Nanobody mutations against a DUF306 domain-containing protein

The target, a DUF306 domain-containing protein from Alphaproteobacteria: MQATRGSIQFLGRLSGAGELACDGEPMGHATFEIDGFRARTGEVVGSGEIRMTPAELDRAFGRTNLTLTTDEGRVLAVRFSGKRHNASENAAHADITGDLPAAKHWRR

The starting nanobody binder, numbered sequentially along its chain: QVQLVESGGGLVQAGGTLKLSCAASGSTDDIYKMAWYRQAPGKQRELVASIFSDGYTLYADSVKGRFTISKDNAENTLYLRMNSLKPEDTAVYYCKAFTLLGLRSTSYWGQGTQVTVSS

Predicted complex (target, then binder):
């Protein structure tokens, strides 16, 4: 770790499929590609894209208390961020706000 | 608070080469990833290539071996060198920057630059 202080390090990618819910209300089936990073402070953070039908994304975008339960049984806390490019797109940018794998468990 | 200005698009014959640039300004120290996307009429905007702050790169299968993404960190400029261009590469190309401030991420788009590949 001789890189410049404050560098953000890419750890790897978590991808797959699962079910998105808001406070237990089903929002729909999703696929995802989440990039894991070590933040400047050393914390593991995750962000990436979640893909659903455009209608499902419209229902889910802007909601709080979203969870993504992966087919492998992992439950991720999710927050959509940024702006949707347009309403016909099937992908939206998201942060993973909880329950990320520890740094050593990421794969490139 | 990141601004992106793309350049380098234009008309090129099939088999030709083009180099796109995207100058980033503003809060560029918070950028953890930059990418090129493209959108042809009637299609979804698709990822072309990404480069992460540590230099790792990813490419869409359709451009692998023909396109090269790179970044000049001193100039905060993202590049896409496109070789062996095909008519199906015709699209508006967009630069996208992804920022992470603390634990919150967001992203910024450029306005796009048109690439047209004639047969």
């Amino acid at each position: 770790m001789q890189a410049t202080r404050g560098s953000i390090q890419f750890l790897g990618r978590l991808s797959g499929a699962g079910e998105l819910a808001c406070d237990g209300e089903p929002m729909g089936h999703a696929t995802f590609e989440i990039d894991g990073f070590r933040a400047r402070t050393g914390e593991v953070v995750g962000s990436g894209e979640i893909r659903m039908t455009p209608a499902e994304l419209d229902r889910a975008f802007g909601r709080t208390n979203l969870t993504l339960t992966t087919d492998e049984g992992r439950v991720l806390a999710v927050r959509f961020s940024g702006k949707r490019h347009n309403a016909s797109e099937n992908a939206a940018h998201a942060d993973i706000t909880g329950d990320l794998p520890a740094a050593k468990h990421w794969r490139r | 608070q990141v601004q992106l200005v793309e350049s380098g698009g234009g008309l090129v014959q099939a088999g030709g080469t083009l180099k796109l640039s995207c100058a980033a300004s503003g809060s560029t120290d918070d950028i953890y990833k930059m990418a090129w996307y493209r959108q042809a009429p009637g299609k979804q905007r698709e990822l072309v290539a990404s480069i992460f702050s540590d230099g790792y790169t990813l490419y869409a299968d359709s451009v692998k071996g023909r396109f090269t993404i790179s970044k000049d960190n001193a100039e905060n400029t993202l590049y896409l060198r496109m070789n062996s261009l095909k008519p199906e590469d015709t699209a508006v190309y967009y630069c996208k920057a992804f920022t992470l401030l603390g634990l919150r991420s967001t992203s910024y788009w450029g306005q796009g630059t048109q690439v047209t590949v004639s047969s």

All structures and binding outcomes here were predicted by computation, not measured.

Round 1. The starting binder received D29S and Y32N in CDR1 and Y56D in CDR2. D29's backbone had hydrogen-bonded to target R40, Y32 had packed against target I8 and F37 and hydrogen-bonded to S47, and Y56 had rested on target F10 and R108. The set was computed to be strongly unfavorable. No reliable binding pose emerged, possibly because two aromatic rings were removed at once.

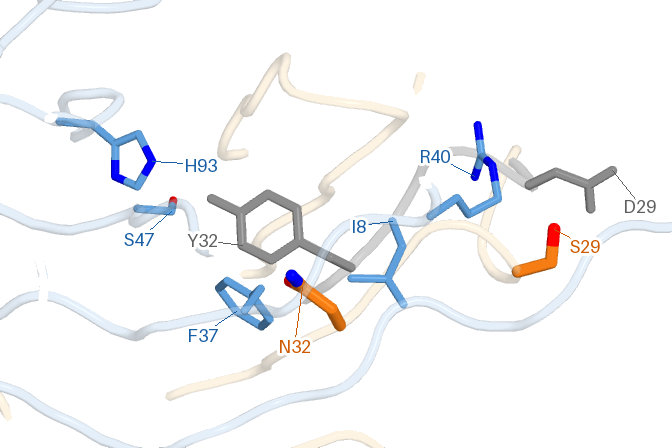
Y32N and D29S near target I8, F37, R40 and S47, with old side chains gray, new ones orange and target residues blue. Each close-up shows one of several predicted models, with close polar atoms joined by dashes; some don't hold up in repeat predictions, and the text doesn't count them.

Round 2. D30L, Y56H and L103V were applied to the starting design. D30 had grazed target R40, Y56 had lain against target F10 and R108, and L103, in CDR3, had packed on target E43 and V45. The computed effect was neutral, and the mutations were dropped. V103 kept the same partners, H56 hydrogen-bonded to target R108, and L30 found no stable contact. Small gains and losses may have cancelled.

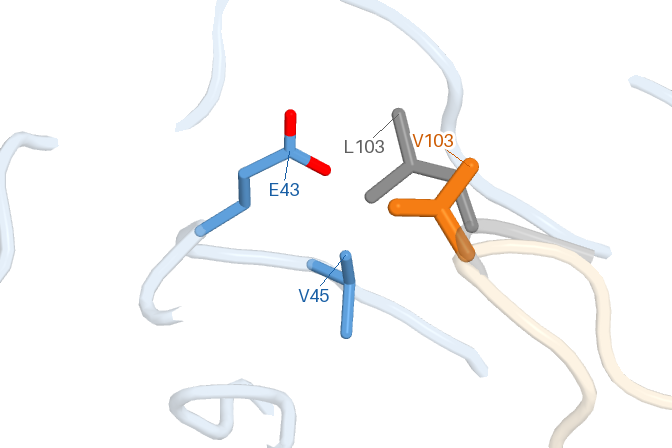
L103V beside target E43 and V45.

Round 3. D30M and Y32R were combined with S105L in CDR3. Besides D30's light touch on target R40 and Y32's contacts with target I8, F37 and S47, this involved S105's hydrogen bonds to target S81, H93 and D95. The result was computed to be highly unfavorable. The binder could not be placed with confidence. Leucine lacks serine's hydroxyl and is bulkier, but replacing Y32 could equally have been responsible.

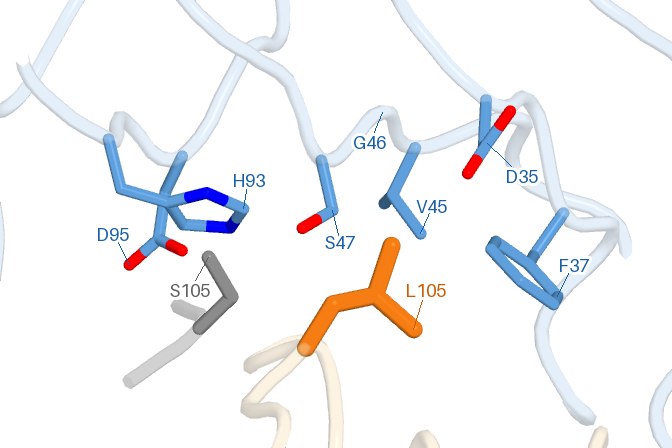
S105L among target residues including S47, H93 and D95.

Round 4. L58N changed a CDR2 residue that barely reached target R13, while L103R changed the leucine lying on target E43 and V45. The pair was computed to be favorable and became the best design so far. N58 remained peripheral, and R103 packed against target E43. A positive side chain beside that glutamate was a plausible benefit, although neither mutation was tested alone.

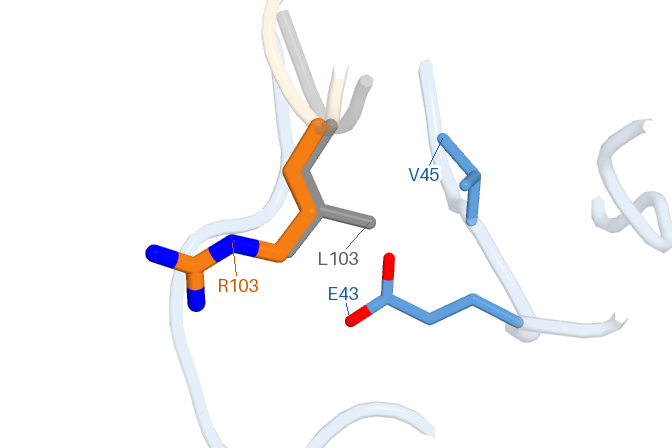
L103R next to target E43 and V45.

Round 5. Y32Q replaced the ring against target I8, F37 and S47, and R104Q replaced a CDR3 arginine close to the similarly charged target R79. Together they were computed to be very unfavorable and were discarded. Q32 retained only target I8, Q104 had no lasting contact, and binder D54 lost its hold on target Q9 and F10. The lost ring probably outweighed any relief of charge repulsion.

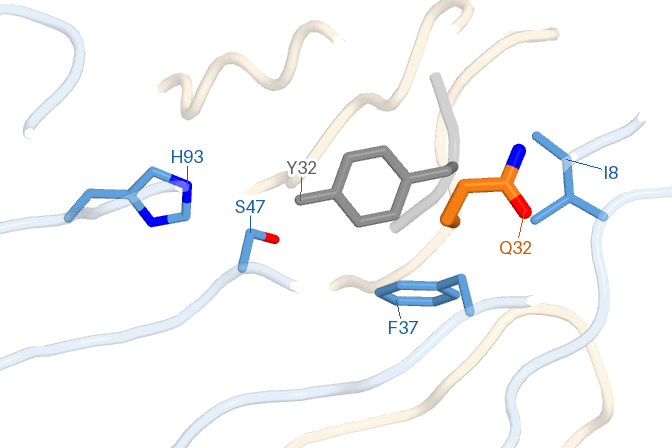
Y32Q with target I8, F37, S47 and H93.

Round 6. S107L altered a CDR3 serine that had no consistent contact with the target. This single mutation was computed to be favorable and was carried forward. L107 packed against target H93, while binder S105 lost its hydrogen bond to that histidine. Covering the histidine ring with a nonpolar side chain was apparently worth more than the bond given up.

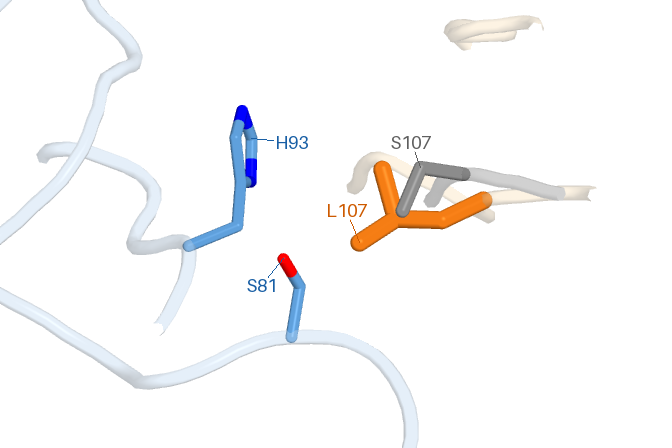
S107L near target S81 and H93.

Round 7. Y32Q and Y56D were joined by L101V in CDR3. Y32 had contacted target I8, F37 and S47, Y56 had packed on target F10 and R108, and L101 had no steady partner. The combination was computed to be strongly unfavorable. Q32 held only target I8, and V101 stayed free. D56 formed a salt bridge with target R108 but left F10, suggesting that charge pairing could not make up for the missing rings.

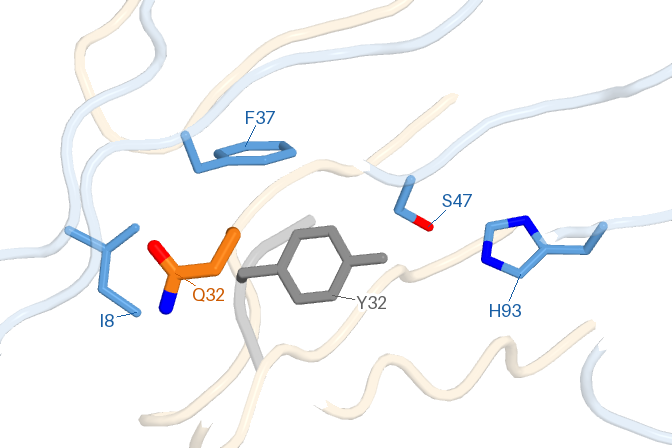
Y32Q amid target I8, F37, S47 and H93.

Round 8. Y56F removed just the hydroxyl from the ring resting on target F10 and R108. It was computed to be neither favorable nor unfavorable, so the tyrosine stayed. F56 packed on the same residues, implying that the ring supplied the useful contact and the hydroxyl added little.

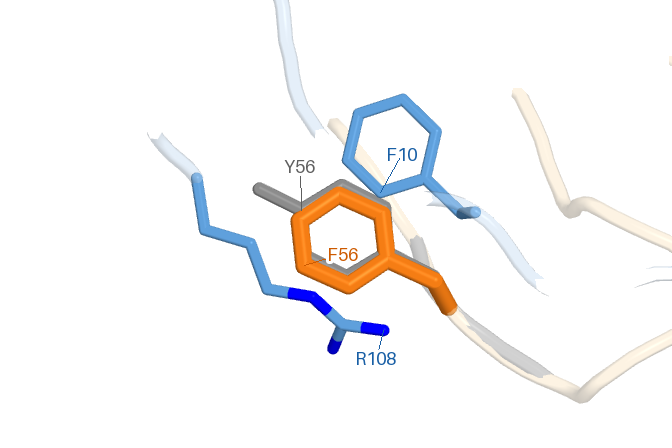
Y56F against target F10 and R108.

Round 9. T99R, L101V and R104Q all fell in CDR3. T99 and L101 had no regular target partners, whereas R104 sat near target R79. The trio was computed to be favorable and became the best design so far. R99 and V101 made no steady contacts, but Q104 packed against target R79 and hydrogen-bonded to it. Binder K33 also gained a hydrogen bond to target S47, and L107 reached target S81. Trading repulsion for a hydrogen bond was a reasonable explanation, though R104Q was not isolated and had belonged to an unfavorable pair in round 5.

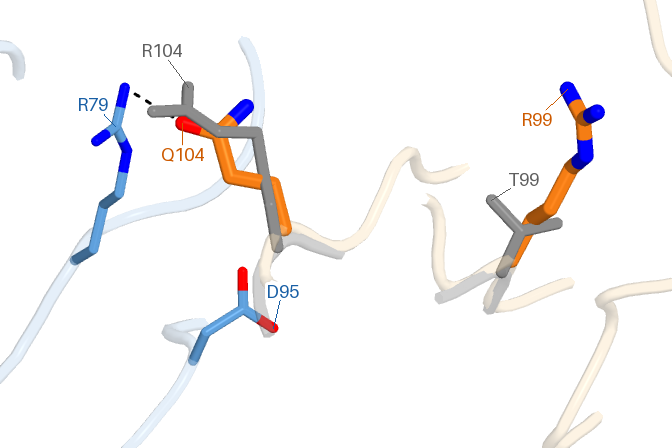
R104Q and T99R with target R79 and D95.

Round 10. Y32F was made with K96T and S105Y in CDR3. Y32 had packed on target I8, F37 and S47 and hydrogen-bonded to S47, K96 had brushed target H93, and S105 had hydrogen-bonded to target D95. Computation rated the set highly unfavorable. No dependable pose was found. Losing the hydroxyl at 32 or crowding position 105 with a ring might each have contributed.

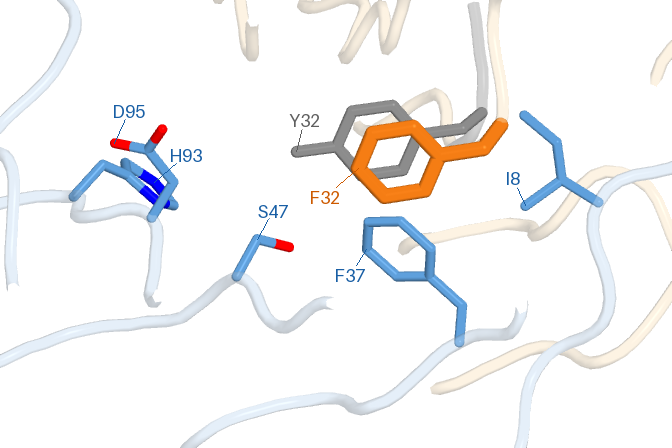
Y32F near target I8, F37 and S47.

Round 11. Y32Q was tested alone, replacing the tyrosine that contacted target I8, F37 and S47. It was computed to be unfavorable and was not kept. Q32 still packed on target I8 and F37 but lost S47, and the hydrogen bonds from binder D29 to target R40 and binder K33 to target S47 disappeared. The tyrosine therefore seemed both to make its own contacts and to steady the rest of CDR1.

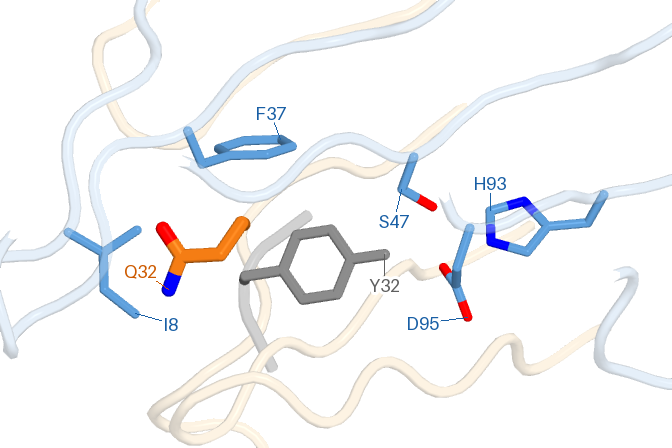
Y32Q beside target I8, F37 and S47.

Round 12. D29N and Y32W were combined with D54Y in CDR2. D29's backbone had bonded to target R40, Y32 had contacted target I8, F37 and S47, and D54 had packed on target Q9 and hydrogen-bonded to the backbone of F10. The outcome was computed to be very unfavorable. The pose shifted and N29 lost contact. W32 lay on target D35, F37 and S47, and Y54 on target F10 and D35, while binder K33 lost its salt bridge to D35. The larger side chains may have displaced the binder.

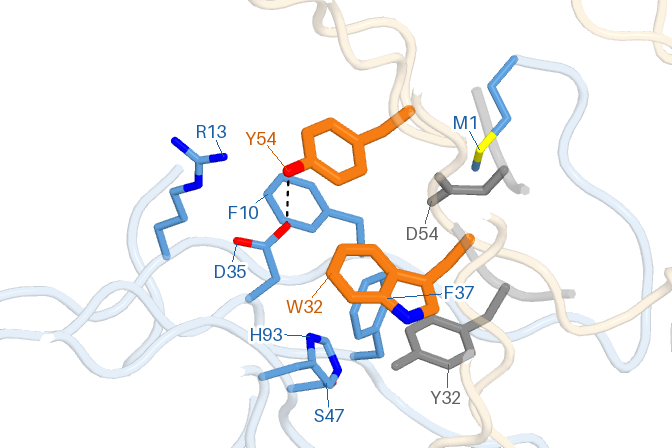
Y32W and D54Y with target F10, D35, F37 and S47.

Round 13. Y32H, F52I and F98W changed an aromatic residue in each CDR. Y32 had met target I8, F37 and S47, F52 had covered target F10, D35 and F37, and F98 had packed on target H93. These mutations were computed to be strongly unfavorable. In a shifted pose, H32 kept only target F37, I52 lost target D35, and W98 merely skimmed target S47 and H93. The original rings probably fitted this surface more closely.

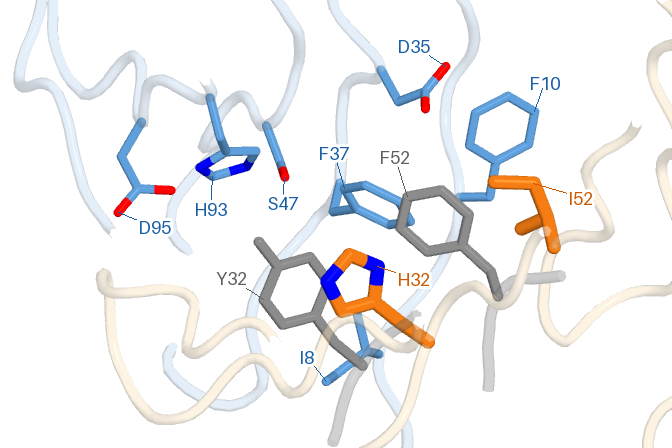
Y32H and F52I near target I8, F10, D35 and F37.

Round 14. D30N, F98W and L107R came next. In the best design so far, D30 formed a salt bridge with target R40, F98 packed on target H93, and L107 lay against target S81 and H93. The computed effect was highly unfavorable. N30 hydrogen-bonded to target R40, and R107 to target S81 and H93, but W98 had no stable contact. The new bonds apparently failed to offset the lost ion pair and ring packing.

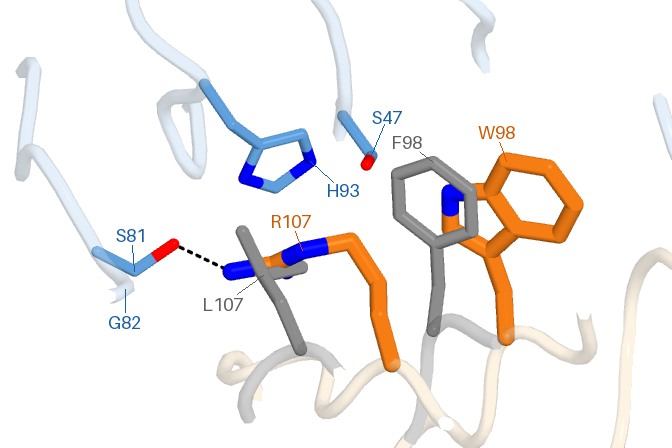
L107R and F98W around target S47, S81 and H93.

Round 15. D29N, R103I and S105A replaced residues that had made polar contacts: D29's backbone with target R40, R103's salt bridge with target E43, and S105's hydrogen bonds with target D95. The set was computed to be strongly unfavorable. It gave no trustworthy pose. Isoleucine and alanine cannot pair with those acidic target side chains, a possible cause, although the individual effects remained unknown.

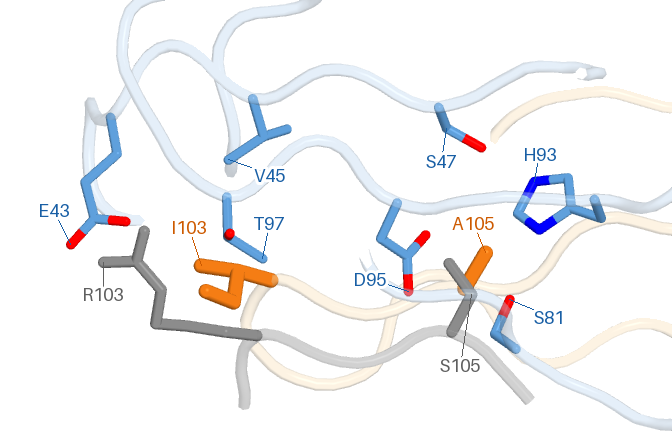
S105A and R103I with target residues including E43, H93 and D95.

Round 16. L107I substituted an isomer for the leucine packed on target S81 and H93. The mutation was computed to be very unfavorable. I107 kept target H93 but lost S81, and more distant contacts also vanished, including binder K33 with target S47 and binder D54 with target Q9. Isoleucine branches nearer the backbone and may have seated CDR3 differently, though the local contacts did not fully explain so large a penalty.

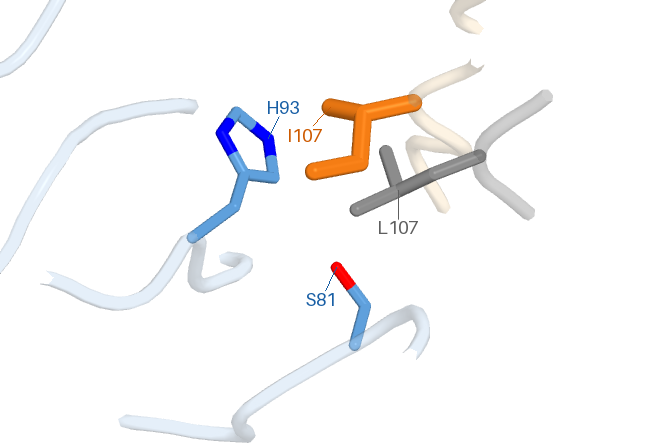
L107I beside target S81 and H93.

Round 17. D54Y replaced the aspartate against target Q9 and the F10 backbone, and R103H replaced the arginine paired with target E43. The two were computed to be highly unfavorable. The binder shifted, with Y54 on target F10 and F37, and H103 against target E43 and V45 and hydrogen-bonded to E43 and the I96 backbone. The salt bridges to target E43 and D35 were gone, and the new contacts seemed to be poor compensation.

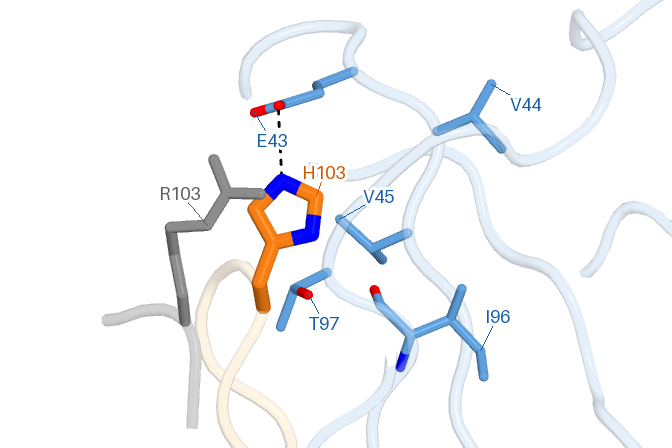
R103H near target E43, V45 and I96.

Round 18. D54Y was made by itself, again removing the residue that packed on target Q9 and bonded to the F10 backbone. It too was computed to be strongly unfavorable. Y54 packed on target F10 without the backbone bond, binder Y32 and K33 lost their hydrogen bonds to target S47, and K33 lost its salt bridge to target D35. The bulky ring likely disturbed the neighboring polar network, so this mutation could have explained much of the decline in rounds 12 and 17.

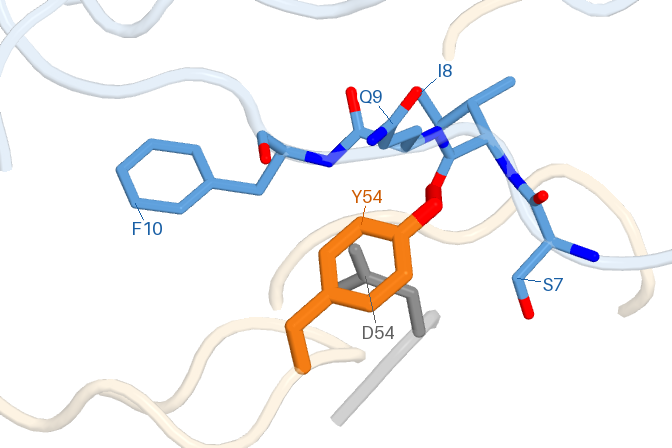
D54Y alongside target I8, Q9 and F10.

Round 19. Y56R changed the ring on target F10 and R108, while R103K changed the salt-bridge partner of target E43. The pair was computed to be very unfavorable and was dropped. K103 preserved the salt bridge. R56 still packed on target F10 and R108 but brought positive charge close to R108, making repulsion the likelier cause, though the two mutations were not separated.

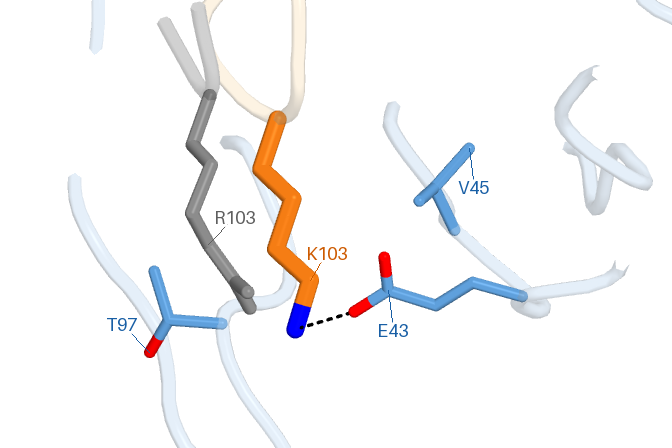
R103K with target E43, V45 and T97.

The best design overall came from round 9 and carried L58N, T99R, L101V, L103R, R104Q and S107L. It was computed to be far more favorable than the start, with a confidently predicted interface.

Its sequence: QVQLVESGGGLVQAGGTLKLSCAASGSTDDIYKMAWYRQAPGKQRELVASIFSDGYTNYADSVKGRFTISKDNAENTLYLRMNSLKPEDTAVYYCKAFRLVGRQSTLYWGQGTQVTVSS

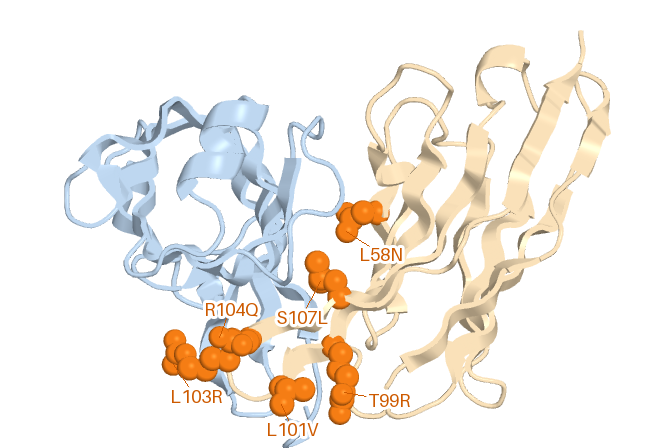
The whole final complex, with the target pale blue, the binder pale orange and side chains that differ from the start as orange spheres.

The predictions favored a binder that laid well-fitted rings across the target's strands: Y32 on target I8, F37 and S47, F52 on target F10, D35 and F37, and F98 on target H93. Tyrosine or phenylalanine served equally at binder position 56, against target F10 and R108. The clearest single gain was leucine at 107, over target H93 and, in the final design, S81.

Around this packing, the favored design offered complementary polar groups. Binder D30, K33 and R103 paired with target R40, D35 and E43, respectively. Neutral Q104 met target R79, while the small binder residues D54 and S105 hydrogen-bonded to the target's F10 backbone and D95. Framework residues Y37, Q44 and R45, never mutated, added contacts with target E49, the S88 to N90 loop and H85.

The firmest predicted changes to avoid were Y32Q, D54Y and L107I, each unfavorable alone. Combined mutations also argued, less directly, against other replacements of Y32 or S105, tryptophan at 98, a charged residue at 56, and positive charge facing target R79. Overall, the predictions favored filling unused space and matching charges while preserving the existing rings and hydrogen bonds.